The target is a bacterial SOUL heme-binding protein. Its binding site brings together a helix bearing aromatic and polar side chains, hydrophobic residues on nearby strands, and several loops.

Target sequence: MRLAMITFGFLLVAQTVRAYESAYPMTEVGVCEIKTLPAGVVLRARSEKEYFRENNGLFRKLFEAIQQNQVPMTTPVEAGIRPGTMVFYLDPKSAERSDLRLGGGVERLERKERVVASVGIRGGYSKESFAENSETIEKWLKEQAGWRRVGEPYAVYWNSPFVIWFLKRSEVHLPVEKVELDSTQQR

The starting design is a three-helix minibinder of 67 residues: MDPLVFFFLRGFQAGIDAKEVAKLGREAGKLPLLKEVVKQMIEIEQNPEMKARWKELLREIEKLERQ

Structure prediction before any mutation:
């Protein structure tokens, strides 16, 4: 019985890993880094309230958009906190469509290439983990000459539902831009 | 796996309420398939807190089946 249960769980994980497309590579657990995120097209659900209070509503908005337009899922999902947002990249075929029909509170956005500071996290899907890791990446960024914060931190949720709990991955991203250093001012 | 069922499971693990996930599953016409997959997740889940959440979702699904 235990062997059969382990075998079944492994097959289930293998199926889910092959089922969806990744928009960009993960940051390794425990690593802080500056990375460039690709240009692409996203769907964004938006609420006037904070994400942790409105995540059910945001999720419903994305569900309606996915069902109405028959758009496949990708990974990761990005969660903005204030205002509450839920964002994912469209796959290449869906990104080329001009016929998406989106209800109120969901929009199609084109994103340029952008730079973030990122910390990789095992698990980390809670409000508490988000707060802790936001502080971590903000403190780390202050130690990085040549970069400054230009936006609010947001959460990034990677895993498929079938990945066992100790393989779950998240990130916190902090939008940044390069700072031009003047030779007469030193850090 | 069915793309909407996959979406529901992913959202549930990210903290979406069991009641909301069950409602969306019914609205999509996917409640029997969602139920089957949730039963499988209960069988393989090793984390007690998450296992309890899967069982809560199963209960919400079963409530909707009775309506």

Every structure and outcome described here is a computer prediction, and none has been tested in the laboratory.

Problem: The starting design is the first running best. What does L9S+Q13M+I44L do to it?

Solution: Computed binding goes down, and the mutant is set aside. In the starting design, binder Leu9 and Gln13 on helix 1 rest against target Pro161, and Gln13 hydrogen-bonds to its backbone. Binder Ile44 on helix 3 only grazes the target. The mutant cannot be placed reliably. A weaker hold on the proline is a plausible cause, but no single replacement can be blamed.

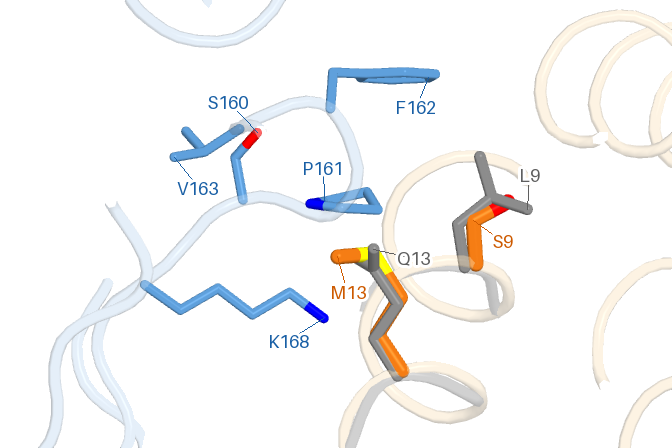
Q13M and L9S, overlaid on the earlier pose near target Pro161 and Phe162, with old side chains gray, new ones orange and target residues blue. Throughout, dashed lines are the polar contacts of just the one model drawn; the description keeps to bonds found in a majority of the models.

Problem: How does F7A fare?

Solution: It sends computed binding down and is not kept. Binder Phe7 reaches from helix 1 into a hydrophobic patch of target Phe59, Leu62, Phe63, Ile66 and Met73. With alanine there is no dependable pose, which suggests that the starting design relies on the ring as an anchor.

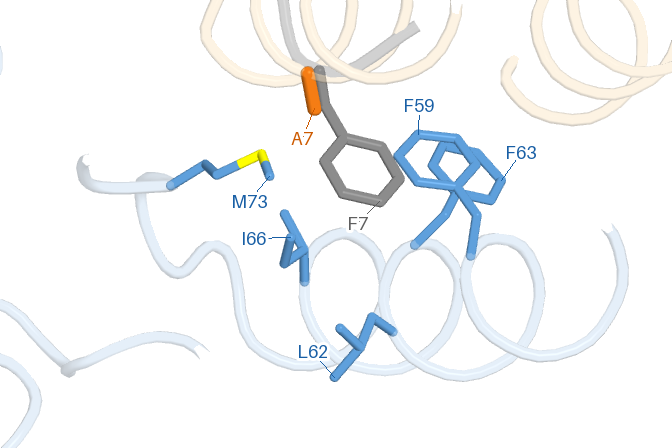
F7A beside target Phe59, Leu62, Phe63, Ile66 and Met73.

Problem: What follows from F8V+E20Q+Q40M?

Solution: Computed binding goes down, so the starting design stays. Binder Phe8 lies against target Phe59 and Phe63. On helix 2, binder Glu20 touches target Asn56 and forms a salt bridge with target Arg60, while Gln40 on helix 3 meets the target's own Phe8. The mutant's placement is uncertain. Valine offers less hydrophobic surface and glutamine cannot form the salt bridge, but the three effects cannot be separated.

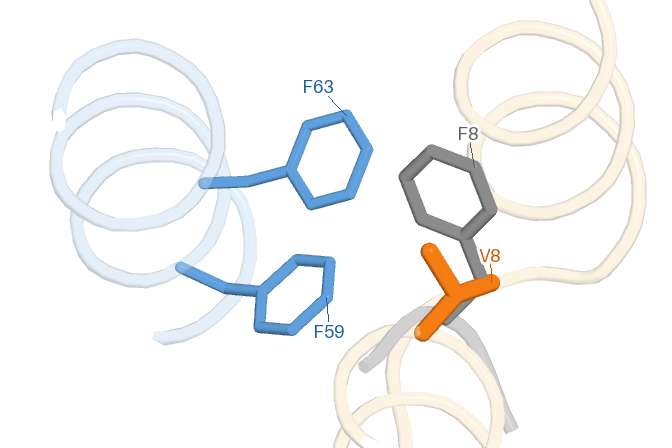
F8V beside target Phe59 and Phe63.

Problem: What about F8L alone?

Solution: Computed binding goes up, and this mutant becomes the running best. Binder Leu8 meets target Phe59 and Phe63 just as phenylalanine does, so these contacts do not explain the gain, though leucine may fit the two rings more comfortably. Elsewhere, binder Arg10 gains contact with target Tyr20, and binder Glu27 comes near the similarly charged target Glu64.

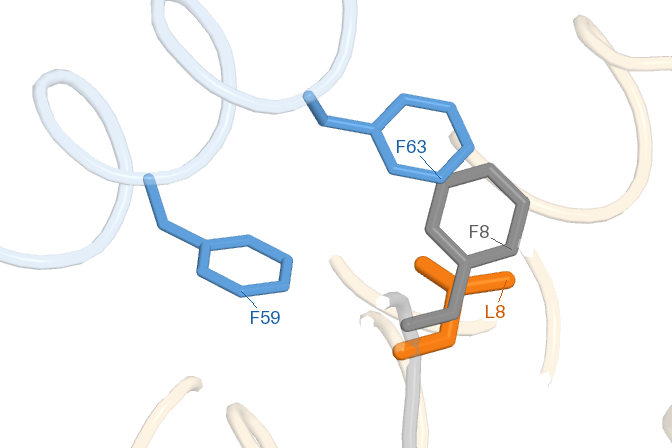
F8L next to target Phe59 and Phe63.

Problem: With Leu8 carried forward, what does R10W do?

Solution: Computed binding goes up sharply, giving a new running best. Binder Arg10, on helix 1, lies along target Tyr20, Met73, Thr75 and Asn159, with hydrogen bonds to Tyr20 and the backbones of Thr74 and Asn159. Tryptophan instead settles against target Phe59, Met73, Val77 and Met86. Burying a broad ring among these nonpolar side chains probably outweighs the lost hydrogen bonds.

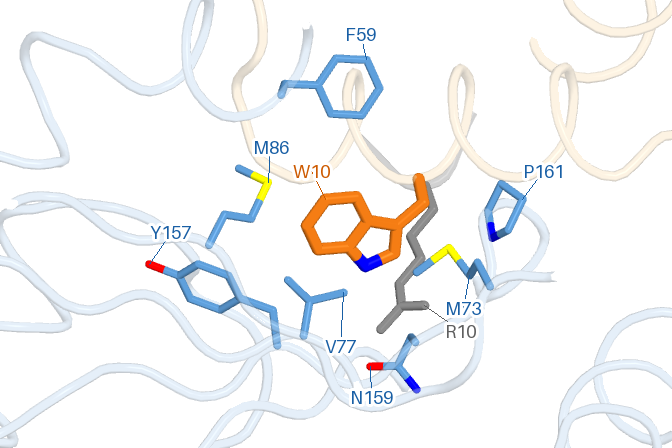
R10W among target Phe59, Met73, Val77 and Met86.

Problem: How does the design respond to W10I?

Solution: Computed binding goes down steeply, and Trp10 stays. Isoleucine gives up target Phe59, Met73, Val77 and Met86 and touches only Asn159. It is hydrophobic too, but seems too short to reach that cluster. Binder Ala14 shifts from target Tyr125 to Tyr157, and new contacts from binder Gln13 to target Tyr125 and binder Met41 to target Pro161 do not compensate.

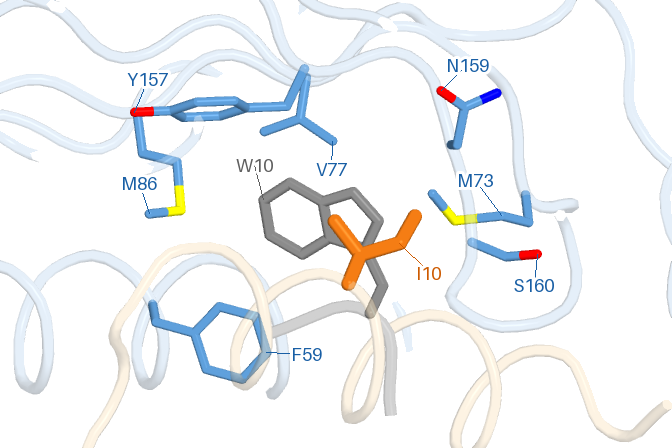
W10I with target Phe59, Met73, Val77, Met86 and Asn159.

Problem: What is the effect of Q13K?

Solution: Computed binding goes down a long way, and the replacement is dropped. Binder Gln13 leans on target Pro161. Lysine loses that contact and hydrogen-bonds to the backbone of target Val163, while keeping its own backbone bond to target Lys168. Binder Ala14 also leaves target Tyr125. The lost packing, or a positive charge close to the target's lysine, may be responsible.

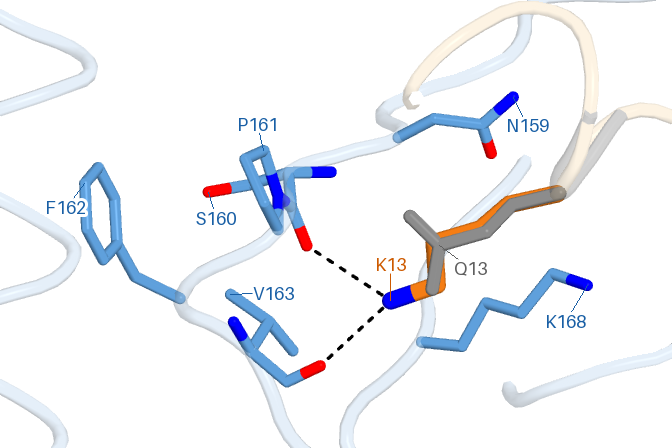
Q13K near target Pro161, Val163 and Lys168.

Problem: Where does W10I+A14I+N47D lead?

Solution: Computed binding holds about level, and the running best is unchanged. Binder Ile10 again trades the hydrophobic cluster for target Asn159. On helix 1, binder position 14 moves from target Tyr125 to Tyr157, and loop position 47 exchanges contact with target Trp165 for a salt bridge to target Lys168. Since W10I alone is so costly, A14I and N47D together appear to offset it, in unknown shares.

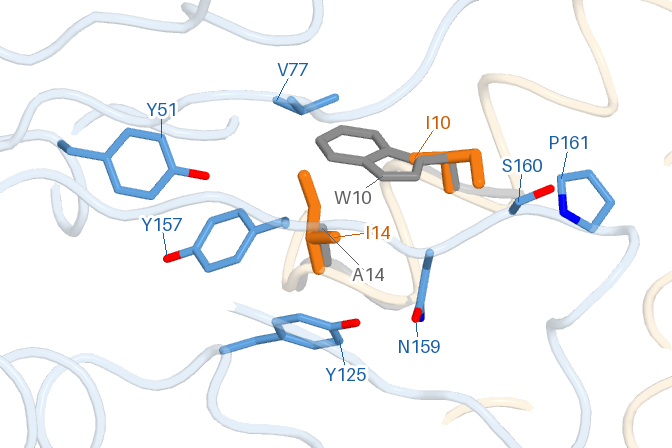
W10I and A14I with target Val77, Tyr125, Tyr157 and Asn159.

Problem: What happens with L24Y?

Solution: Computed binding goes down heavily, so leucine remains. From binder helix 2, both side chains meet target Phe59, Arg60 and Phe63. With tyrosine, however, binder Trp10 loses target Met73, and binder Asp17 and Glu20 stop resting against target Asn56, while helix 1 picks up contacts with target Pro72, Thr75 and Asn159. The larger ring may nudge the whole binder into a poorer fit.

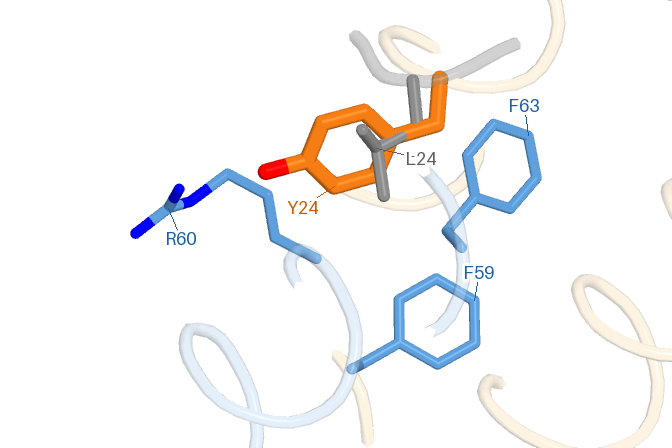
L24Y beside target Phe59, Arg60 and Phe63.

Problem: How does F7A+A14I+N47D compare with the running best?

Solution: Computed binding goes up, and all three replacements are carried forward. Binder Ala7 keeps only target Phe63 and Met73 from the phenylalanine's patch. Binder Ile14 retains target Tyr125 and adds Met86 and Tyr157, while binder Asp47 touches target Trp165 as asparagine does. Binder Leu8 and Trp10 both leave target Phe59, and the tryptophan gains target Trp158, Ser160 and Pro161.

F7A alone harms the starting design, so context seems to matter: Trp10 and Ile14 may now supply the anchoring. No one replacement can take the credit.

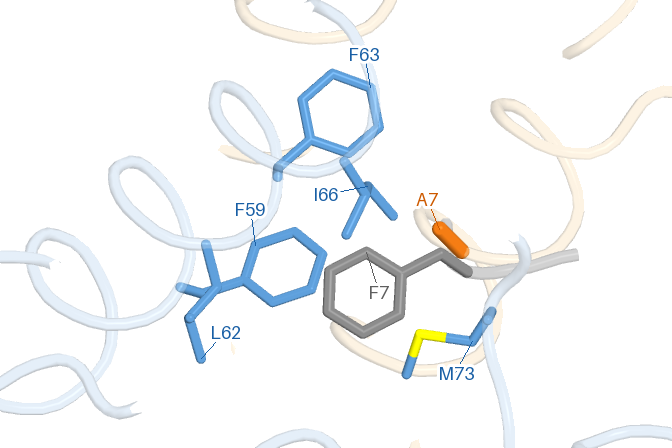
F7A with target Phe59, Leu62, Phe63, Ile66 and Met73.

Problem: What does L8R bring?

Solution: Computed binding goes down sharply, and Leu8 is retained. The binder's leucine sits against target Phe63, whereas the arginine mutant has no trustworthy pose. A long, charged side chain is probably hard to bury on this nonpolar surface.

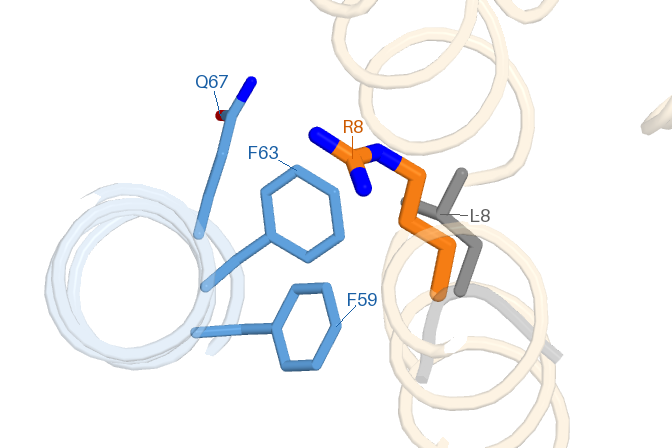
L8R, overlaid on the earlier pose, near target Phe59, Phe63 and Gln67.

Problem: How does Q46A turn out?

Solution: Computed binding is essentially unchanged, and the running best stands. At this binder loop position, glutamine and alanine both touch target Ile164, suggesting that the outer part of the glutamine adds little.

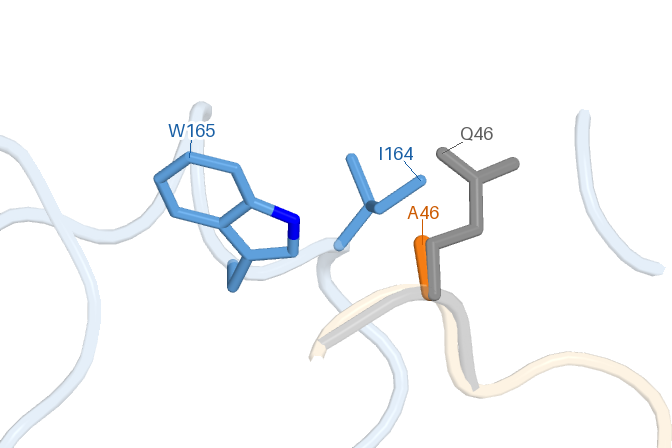
Q46A near target Ile164 and Trp165, with the old binder overlaid on the new pose.

Problem: What comes of G11L?

Solution: Computed binding goes down by a wide margin, so glycine stays. Binder Gly11 on helix 1 only brushes target Phe59, whereas leucine presses against Phe59, Met73 and Met86. Yet binder Ile16 loses target Asn55 and Asn56, and binder Asp17 loses its backbone hydrogen bond to the latter. The added bulk likely levers this binder loop away from the target helix.

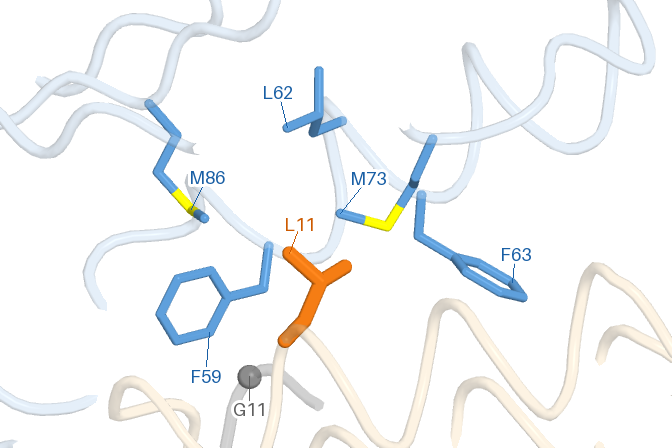
G11L among target Phe59, Leu62, Phe63, Met73 and Met86.

Problem: What is the result of I14V?

Solution: With valine, computed binding goes down, and Ile14 is kept. The shorter side chain still meets target Tyr125 and Tyr157 but no longer reaches Met86. That reach seems to matter here, despite new contacts from binder Leu4 to target Ile66 and binder Val37 to target Phe162.

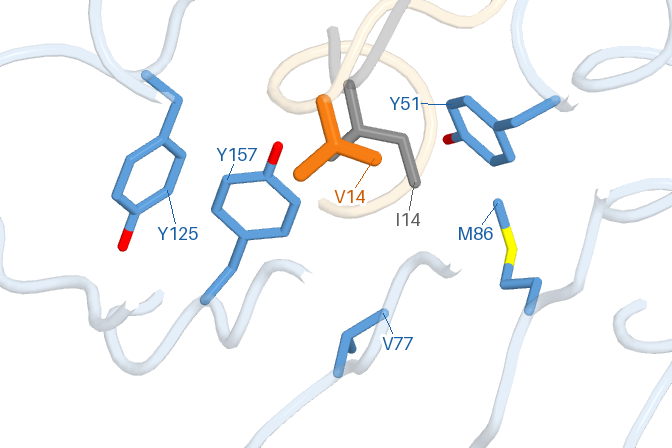
I14V with target Met86, Tyr125 and Tyr157.

Problem: How does W10A+I16V+D47N perform?

Solution: Computed binding stays about the same, and the mutant is not adopted. Binder Ala10 keeps only target Met73, losing Val77 and the stretch from Tyr157 to Pro161. Binder Val16 holds target Asn56 and Phe59 but loses Asn55, and binder Asn47 scarcely reaches target Trp165. Binder Ile14 exchanges target Met86 for Val77. The contacts do not explain why so much can be lost at so little cost, but Trp10 appears dispensable in this combination.

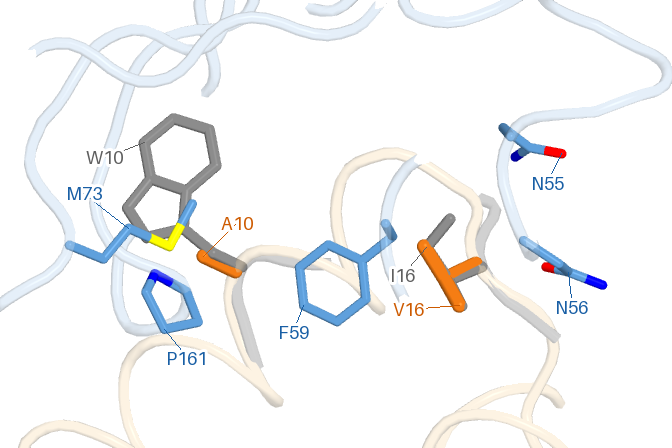
W10A and I16V near target Asn55, Asn56, Phe59, Met73 and Pro161, with the old binder overlaid on the new pose.

The best design overall carries F7A+F8L+R10W+A14I+N47D, with a confidently predicted interface and computed binding far above that of the start.

Its sequence: MDPLVFALLWGFQIGIDAKEVAKLGREAGKLPLLKEVVKQMIEIEQDPEMKARWKELLREIEKLERQ

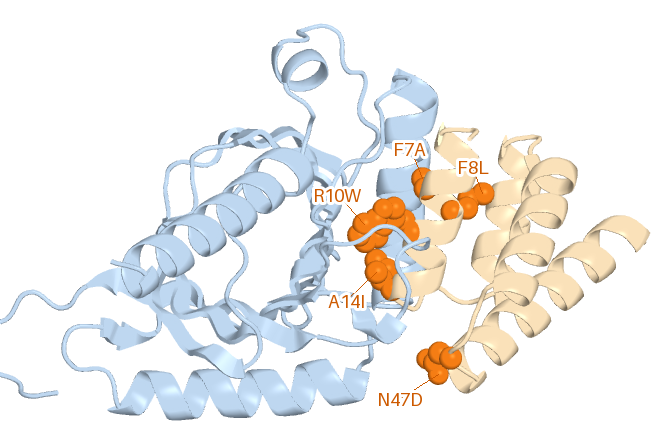
The whole final complex, with the target pale blue, the binder pale orange and side chains that differ from the start as orange spheres.

The predictions favor a binder with a closely fitted hydrophobic face. Leucines at binder positions 8 and 24 cover the target helix around Phe63. Tryptophan at binder position 10 does far better than arginine or isoleucine in direct comparisons, although smaller residues are tolerated alongside other replacements. Isoleucine at position 14 reaches target Met86, Tyr125 and Tyr157, and in this setting binder position 7 can be alanine. Around that core, the favored design keeps polar partners: binder Gln13 by target Pro161, binder Asp17 on target Asn56, and binder Glu20 and Glu27 paired with target Arg60.

The predictions disfavor arginine at binder position 8, lysine at 13, a shorter side chain at 14 and extra bulk at 11 or 24, where a larger residue appears to cost contacts elsewhere.